This site on a Peptostreptococcaceae phosphoesterase poses a mixed chemical problem. Aromatic and aliphatic side chains lie among charged groups and exposed backbone, mostly in loops, so a binder must cover greasy surface without stranding polar atoms away from water.

Target sequence: MKIGFVSDTHGDEESLERAVSFMKDYDAIIHTGDVLSYGYNSPCFLTEYIKTLSNIYFVRGNGDYFDGMTLMNKSIDDFEKIFTFGNLKIFATHGFVHSIEHYKQKASDAKCQILVYGHTHVKKMEKVGDLILLNPGSTSRPRDFIKSFAYLEDDILKLYDLETFEILDQMKVFY

Starting minibinder, 69 residues: MSEEVKKLMEEFVKEFVKKYDLSDNYEIIILSSKTFLLIDRNEKEGATLFFLFKYDGESFILLSSRRTN

Backbone model:
């Protein structure tokens, strides 16, 4: 099972395409929101690129607005969603409607293995009890200086530097 | 906004609030025949959420959202 995690792309087609091209044979990609940039210029290159992708799924961020989102021809209406891949349950949210503590509890109650979020533009991978907290960071506008994404291949979850493809952190996922 | 659409809106808002665990302390401000603002005040988190919705004749579409602390 191969699942990509990306977030906070903010209209940057090249950065998203770079991450997706690395994940050549992915089964799914979860984008945790703030796909588009709020501003004067429509990110038409990004929306055209996203239209070409299969098995990419979204949760809505605070910067995702309807007019920009209709250009992607994808659904991004949910602030949170549970994805199920066999025994693997992933709770996905952007993480702005509630505190992270709220989502930790909700993901644990739902018996998810991973809570994936975004919003902060700061990559994180940490185990809290049986739950893995994952922020893939921003593909384009990191606040921690490194553009990043995450990729689960079978049972190994890795955080990648988007510029170098070096592994920044990794963890085994039990499911 | 017609009375029929207002009833649909109120049902929609109740389900939206429940779905996302929002506070029951909310207020609806009707902006036009087709648009309204939902303001949800979460005292527990010290946050106020703003959701702008539009009715397209079939469904309520979330146009934008914002959180303030």
């Amino acid at each position: 099972m191969k699942i990509g995690f990306v977030s906070d792309t903010h209209g940057d087609e090249e950065s998203l395409e770079r991450a997706v091209s690395f994940m050549k044979d992915y089964d799914a990609i979860i984008h945790t929101g703030d796909v588009l940039s709020y501003g004067y210029n429509s990110p038409c290159f990004l929306t055209e690129y996203i239209k070409t992708l299969s098995n990419i799924y979204f949760v809505r961020g605070n910067g995702d607005y309807f007019d920009g989102m209709t250009l992607m021809n994808k659904s991004i209406d949910d602030f949170e969603k549970i994805f199920t891949f066999g025994n693997l349950k992933i709770f996905a949210t952007h993480g702005f409607v509630h505190s992270i503590e709220h989502y930790k509890q909700k993901a644990s109650d739902a018996k998810c293995q991973i809570l994936v979020y975004g919003h902060t533009h700061v990559k994180k991978m940490e185990k809290v009890g049986d739950l893995i907290l994952l922020n893939p960071g921003s593909t384009s506008r990191p606040r921690d200086f490194i553009k990043s994404f995450a990729y689960l291949e079978d049972d190994i979850l890795k955080l990648y530097d988007l510029e170098t493809f070096e592994i920044l952190d990794q963890m085994k996922v039990f499911y | 906004m017609s009375e029929e659409v207002k009833k649909l809106m109120e049902e929609f808002v109740k389900e939206f609030v429940k779905k996302y665990d929002l506070s029951d302390n909310y207020e609806i401000i009707i902006l036009s025949s087709k648009t309204f603002l939902l303001i949800d005040r979460n005292e527990k988190e010290g946050a106020t959420l703003f959701f702008l919705f539009k009715y397209d004749g079939e469904s309520f579409i979330l146009l934008s959202s914002r959180r303030t602390n």

All structures and binding outcomes here are computed predictions rather than measurements. Each mutant is made from, and compared with, the working design, meaning the best one so far.

## Mutant 1

Problem: Does Y20T/D21A cost any predicted binding?

Solution: Yes, a great deal, and no reliable complex emerges. Binder Tyr20, in the first helix, normally hydrogen-bonds to target Asp78 and lies against Phe79 and Glu80. Binder Asp21 forms a salt bridge with target Lys106. The smaller replacements probably cannot reach these partners, though their separate effects are unknown.

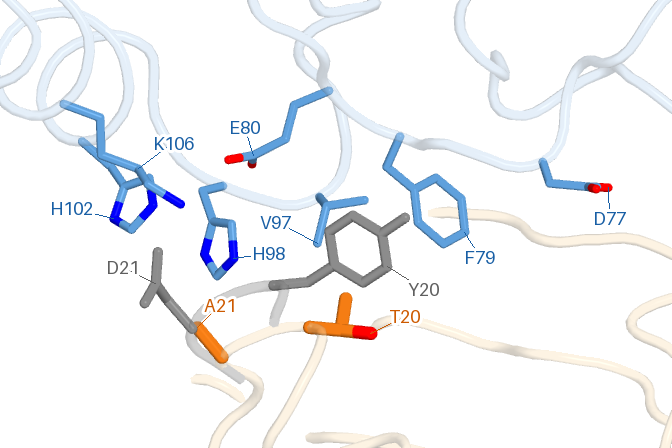
Y20T/D21A, with old side chains in gray, new ones in orange, and target residues including Phe79, His98 and Lys106 in blue. Throughout, dashed lines are the polar contacts of just the one model drawn; a bond that most other predictions lack is treated as absent in the text.

## Mutant 2

Problem: With Y20T/L49Y/R67E, would you expect a stronger or weaker binder?

Solution: Far weaker in the prediction, with no dependable pose. Besides removing the binder's Tyr20 ring, this enlarges its Leu49, which rests on target Val97. It also reverses the charge of binder Arg67, which hydrogen-bonds to the backbone of target Phe96 and Val97. Glutamate cannot donate those bonds, but any of the substitutions could be responsible.

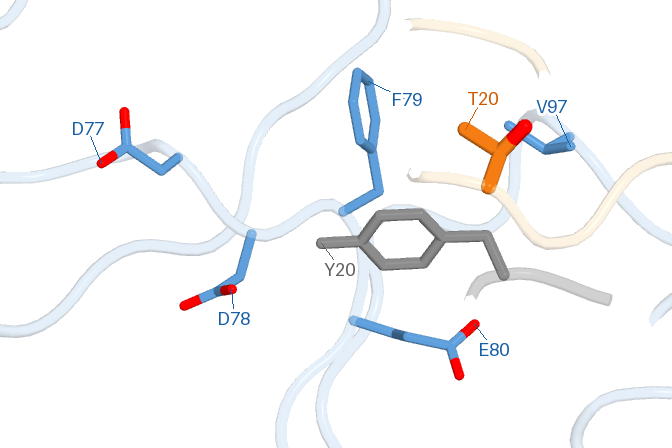
Y20T beside target Asp78, Phe79 and Glu80.

## Mutant 3

Problem: Does modelled binding rise after K19R/F51Y/I61T?

Solution: No, it falls. Each new side chain keeps its predecessor's target partner: Arg19 pairs with Asp78, Tyr51 meets Phe79, and Thr61 meets Phe66. Binder Ser65 loses touch with target Phe79. These contacts explain little, although burying new hydroxyls against aromatic rings may be costly.

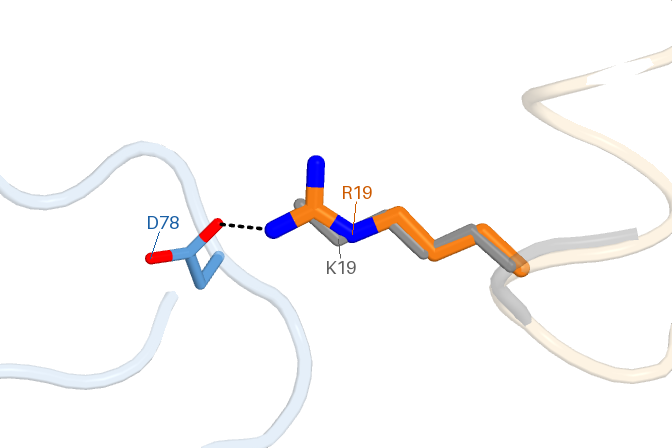
K19R beside target Asp78.

## Mutant 4

Problem: Is predicted binding increased, decreased or unchanged by K19R/L22K/I61A?

Solution: Greatly decreased, and the binder sits differently. Its residue 19 trades the salt bridge with target Asp78 for contacts with His98 and the Val97 backbone. Binder Leu22 grazes the target and Ile61 covers target Phe66, whereas neither replacement holds a steady contact. Losing hydrophobic surface may let the binder shift.

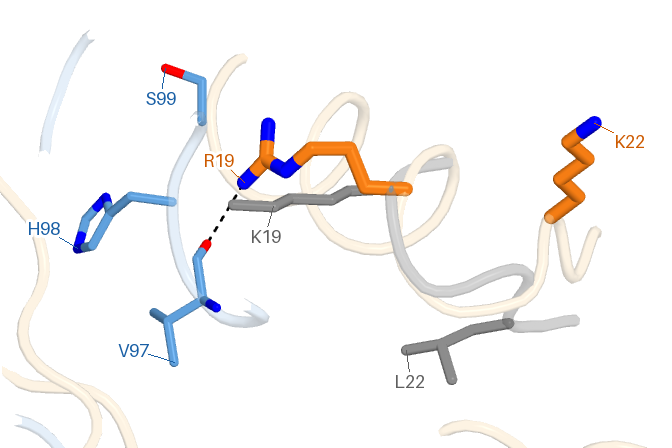
K19R/L22K near target Val97, His98 and Ser99, with the old binder laid onto the new pose.

## Mutant 5

Problem: Does L22Y/E45D/F51L raise, lower or preserve computed binding?

Solution: It lowers it sharply, leaving the binder's placement uncertain. Binder Glu45 normally reaches from a loop to hydrogen-bond with target His98 and the Ser99 backbone, and aspartate may be too short. Removing the binder's Phe51 ring from target Phe79, or enlarging its peripheral Leu22, could also contribute.

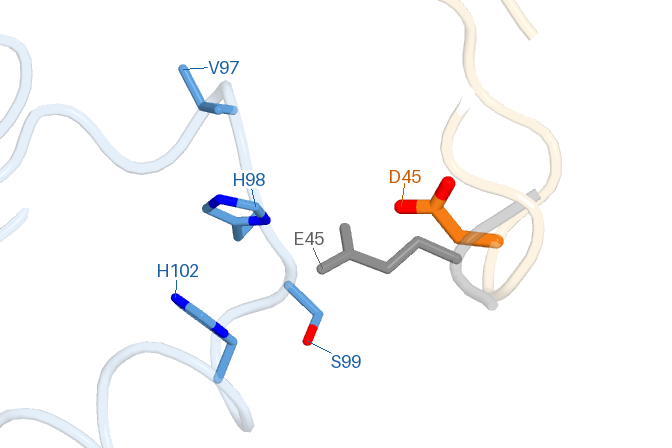
E45D near target His98 and Ser99.

## Mutant 6

Problem: Does L49N make this a weaker binder in the prediction?

Solution: No, predicted binding is about unchanged. On the binder's third strand, Asn49 keeps leucine's contact with target Val97 and adds a hydrogen bond to its backbone. That bond may only repay the cost of stripping water from the amide. The starting sequence remains the working design.

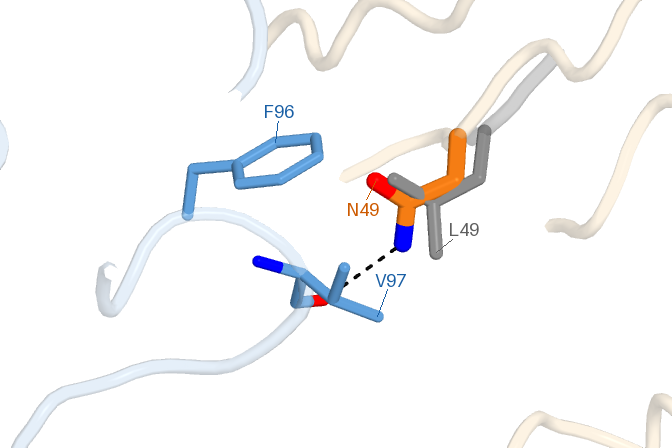
L49N beside target Phe96 and Val97.

## Mutant 7

Problem: Does F16V/Y20F/R67Q cost anything in modelled binding?

Solution: Yes, much is lost, and no convincing complex forms. Valine removes the binder's Phe16 ring from target Phe79, and binder Phe20 lacks the hydroxyl for bonding to target Asp78. Binder Gln67 has less reach toward the target backbone than arginine. The blame cannot be divided among them.

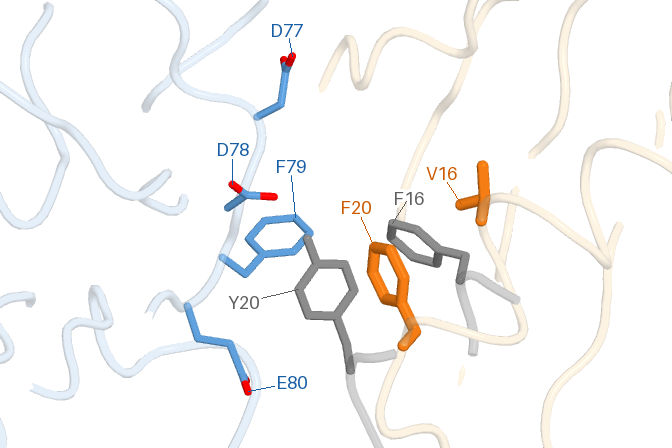
F16V/Y20F near target Asp78, Phe79 and Glu80, with the mutant laid onto the earlier design's pose.

## Mutant 8

Problem: Would you expect L62K to give a stronger or weaker binder?

Solution: Much weaker, as predicted, with no trustworthy pose. Leu62, on the binder's fourth strand, lies against target Arg60 and Phe79 while its backbone hydrogen-bonds to Arg60. Lysine probably suits neither neighbor, bringing positive charge next to arginine and into a hydrophobic contact.

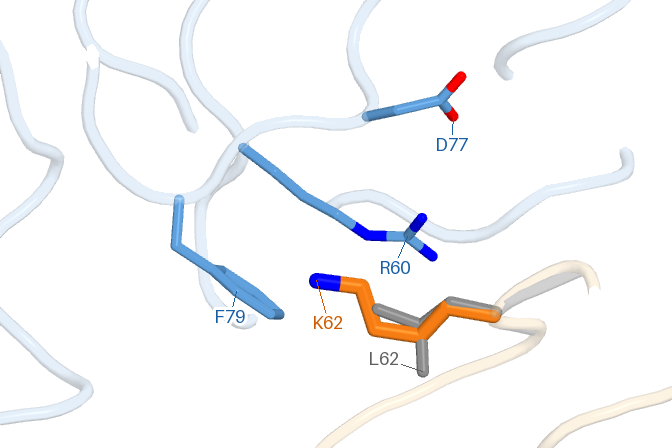
L62K near target Arg60 and Phe79, with the mutant laid onto the earlier design's pose.

## Mutant 9

Problem: Does computed binding rise after F16Y/E45P?

Solution: No, it falls steeply. Binder Tyr16 only grazes target Phe79, where phenylalanine sits closely. Binder Pro45 gives up glutamate's bonds to target His98 and Ser99, and binder Arg67 loses its bond to the target's Val97 backbone. Two parts of the interface appear to loosen together.

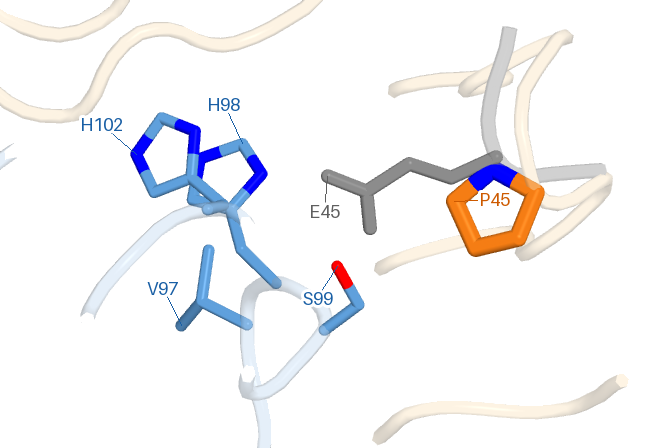
E45P near target Val97, His98 and Ser99.

## Mutant 10

Problem: Does E45Y leave predicted binding increased, decreased or unchanged?

Solution: Decreased. Binder Tyr45 rests against target His98 and Ser99 but makes neither of glutamate's hydrogen bonds, and binder Arg67 again releases the target's Val97 backbone. Covering this loop seems a poor exchange for bonding to it.

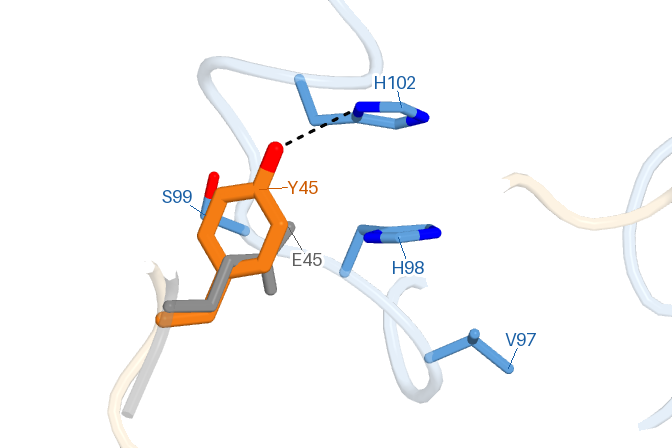
E45Y near target His98, Ser99 and His102.

## Mutant 11

Problem: Does L49N/S65A raise, lower or preserve modelled binding?

Solution: It raises it, and this becomes the working design. Binder Asn49 again bonds to the target's Val97 backbone, while binder Ala65 takes serine's place against target Phe79 and Phe96. Hydrogen bonds to the target backbone at Phe66 and Phe96 drop out. Since L49N alone is neutral, S65A appears to make the difference, at least alongside Asn49, perhaps by removing a hydroxyl from between nonpolar rings.

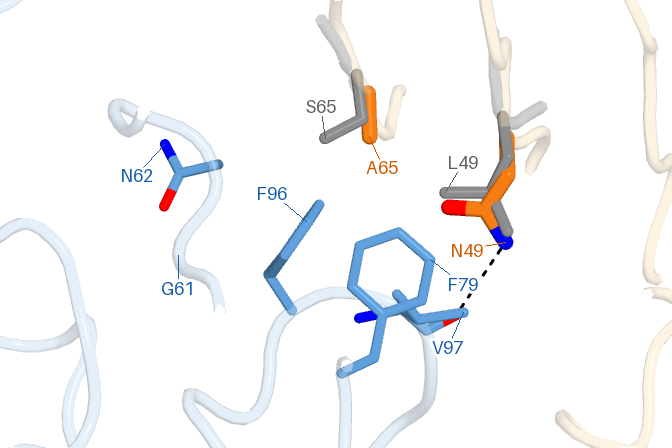
L49N/S65A near target Phe79, Phe96 and Val97.

## Mutant 12

Problem: Is N42L predicted to make this a weaker binder?

Solution: No, predicted binding is stronger, and Leu42 is carried forward. On the binder's second strand, asparagine hardly reaches target His98, whereas leucine settles against it, plausibly giving the ring a nonpolar support. Elsewhere, binder Leu63 regains its backbone bond with target Phe66 and binder Ser64 meets target Tyr65, though binder Tyr20 loses a bond to the target's Phe79 backbone.

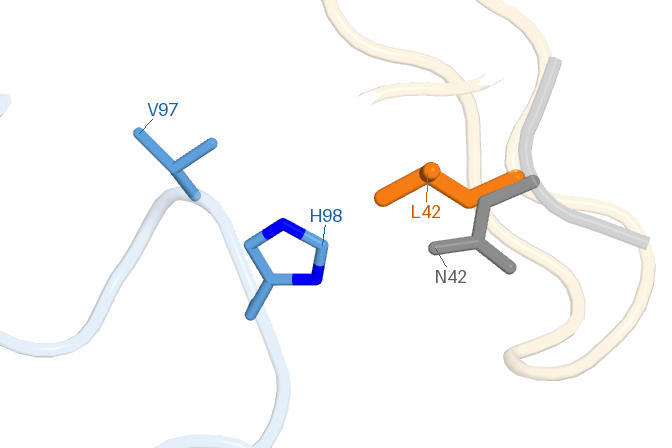
N42L beside target Val97 and His98.

## Mutant 13

Problem: Does K34D/L62V/N69D cost any computed binding?

Solution: No, computed binding improves, and all three join the working design. Binder Val62 keeps leucine's contacts with target Arg60 and Phe79, while binder loop positions 34 and 69 make no lasting contact before or after. Binder Phe51 now reaches target Val97, and binder Tyr20 bonds to the target's Phe79 backbone instead of Asp78. The contacts do not reveal which substitution helps.

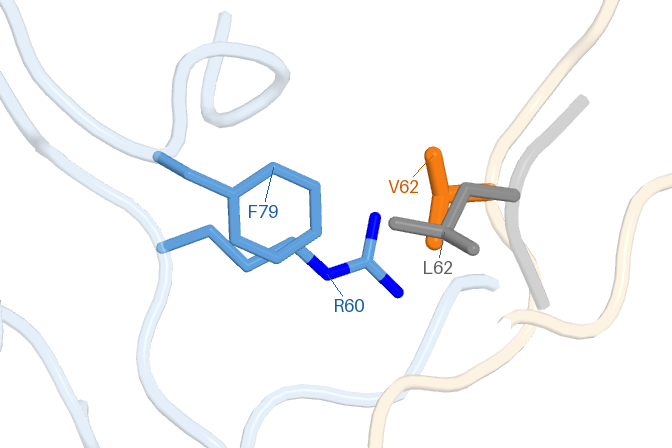
L62V beside target Arg60 and Phe79.

## Mutant 14

Problem: With F51Y/S64K, would you expect a stronger or weaker binder?

Solution: Weaker, by prediction, so neither is kept. Binder Tyr51 stays on target Phe79 but loses Val97. Binder Lys64 gives up serine's contact with target Tyr65 and only brushes Arg60. A hydroxyl in the hydrophobic patch, like charges close together, or both could account for the decline.

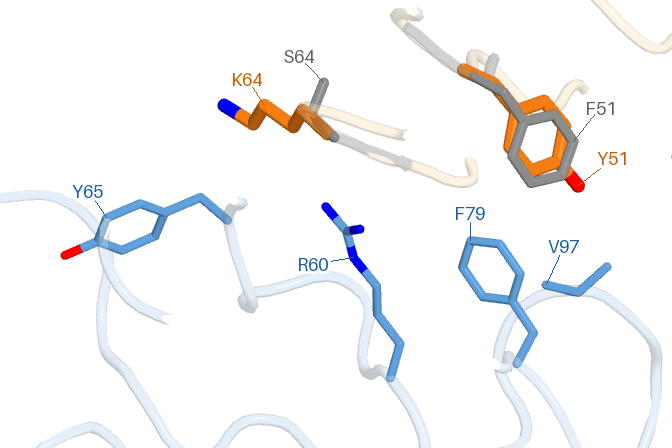
F51Y/S64K near target Arg60, Tyr65, Phe79 and Val97.

## Mutant 15

Problem: Does predicted binding rise after Y20W/A65G?

Solution: No, it falls, and the working design stands. Binder Trp20 still covers target Phe79 and Glu80 but lacks tyrosine's bond to the Phe79 backbone. Without alanine's methyl, binder Gly65 leaves target Phe79 and scarcely meets Phe96. The salt bridge from binder Lys19 to target Asp78 also goes. Either substitution may disturb the fit.

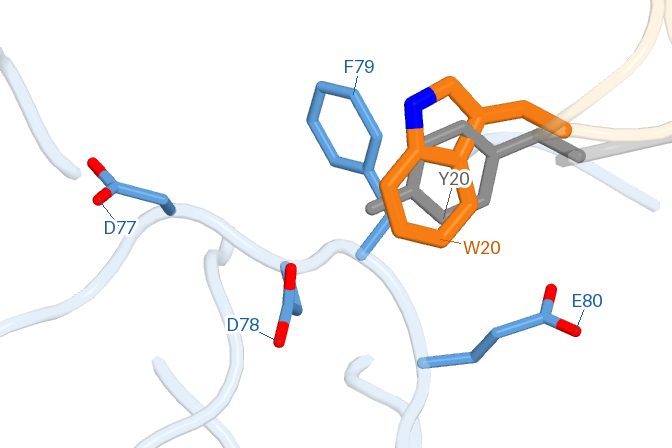
Y20W beside target Asp78, Phe79 and Glu80.

## What the target wants

The best design is mutant 13, carrying K34D/N42L/L49N/L62V/S65A/N69D. It is predicted to bind far better than the start, with a confidently modelled interface.

Final sequence: MSEEVKKLMEEFVKEFVKKYDLSDNYEIIILSSDTFLLIDRLEKEGATNFFLFKYDGESFIVLSARRTD

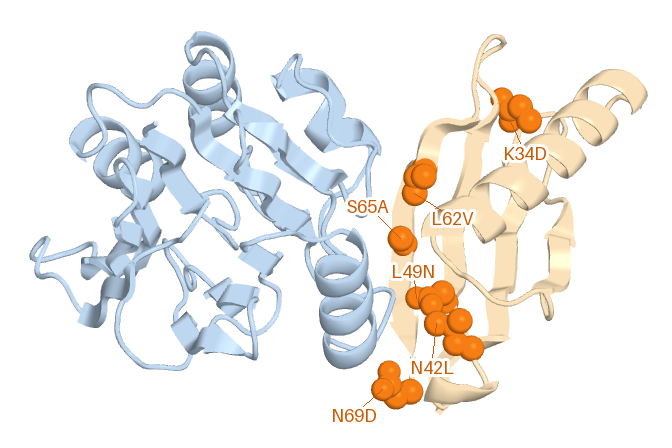
The final complex, with the target pale blue, the binder pale orange, and side chains that differ from the start as orange spheres.

The predictions favor nonpolar cover for target Phe79, Phe96 and Val97, supplied by binder Phe16, Phe51, Val62 and a small Ala65. Binder Ile61 and Leu63 do the same for target Phe66, and binder Leu42 for target His98.

Around this patch, they favor polar groups that reach their partners: binder Tyr20 at the target's Phe79 loop, binder Glu45 at target His98 and Ser99, and binder Arg67 and Asn49 at the target's Val97 backbone. Binder Lys19 and Asp21 complement target Asp78 and Lys106.

The clearest substitutions to avoid are lysine at binder position 62 and tyrosine at 45. Combined mutants suggest, less certainly, also avoiding hydroxyls on the binder's Phe16 and Phe51, smaller residues at 61, glycine at 65, and replacement of Tyr20 or Arg67.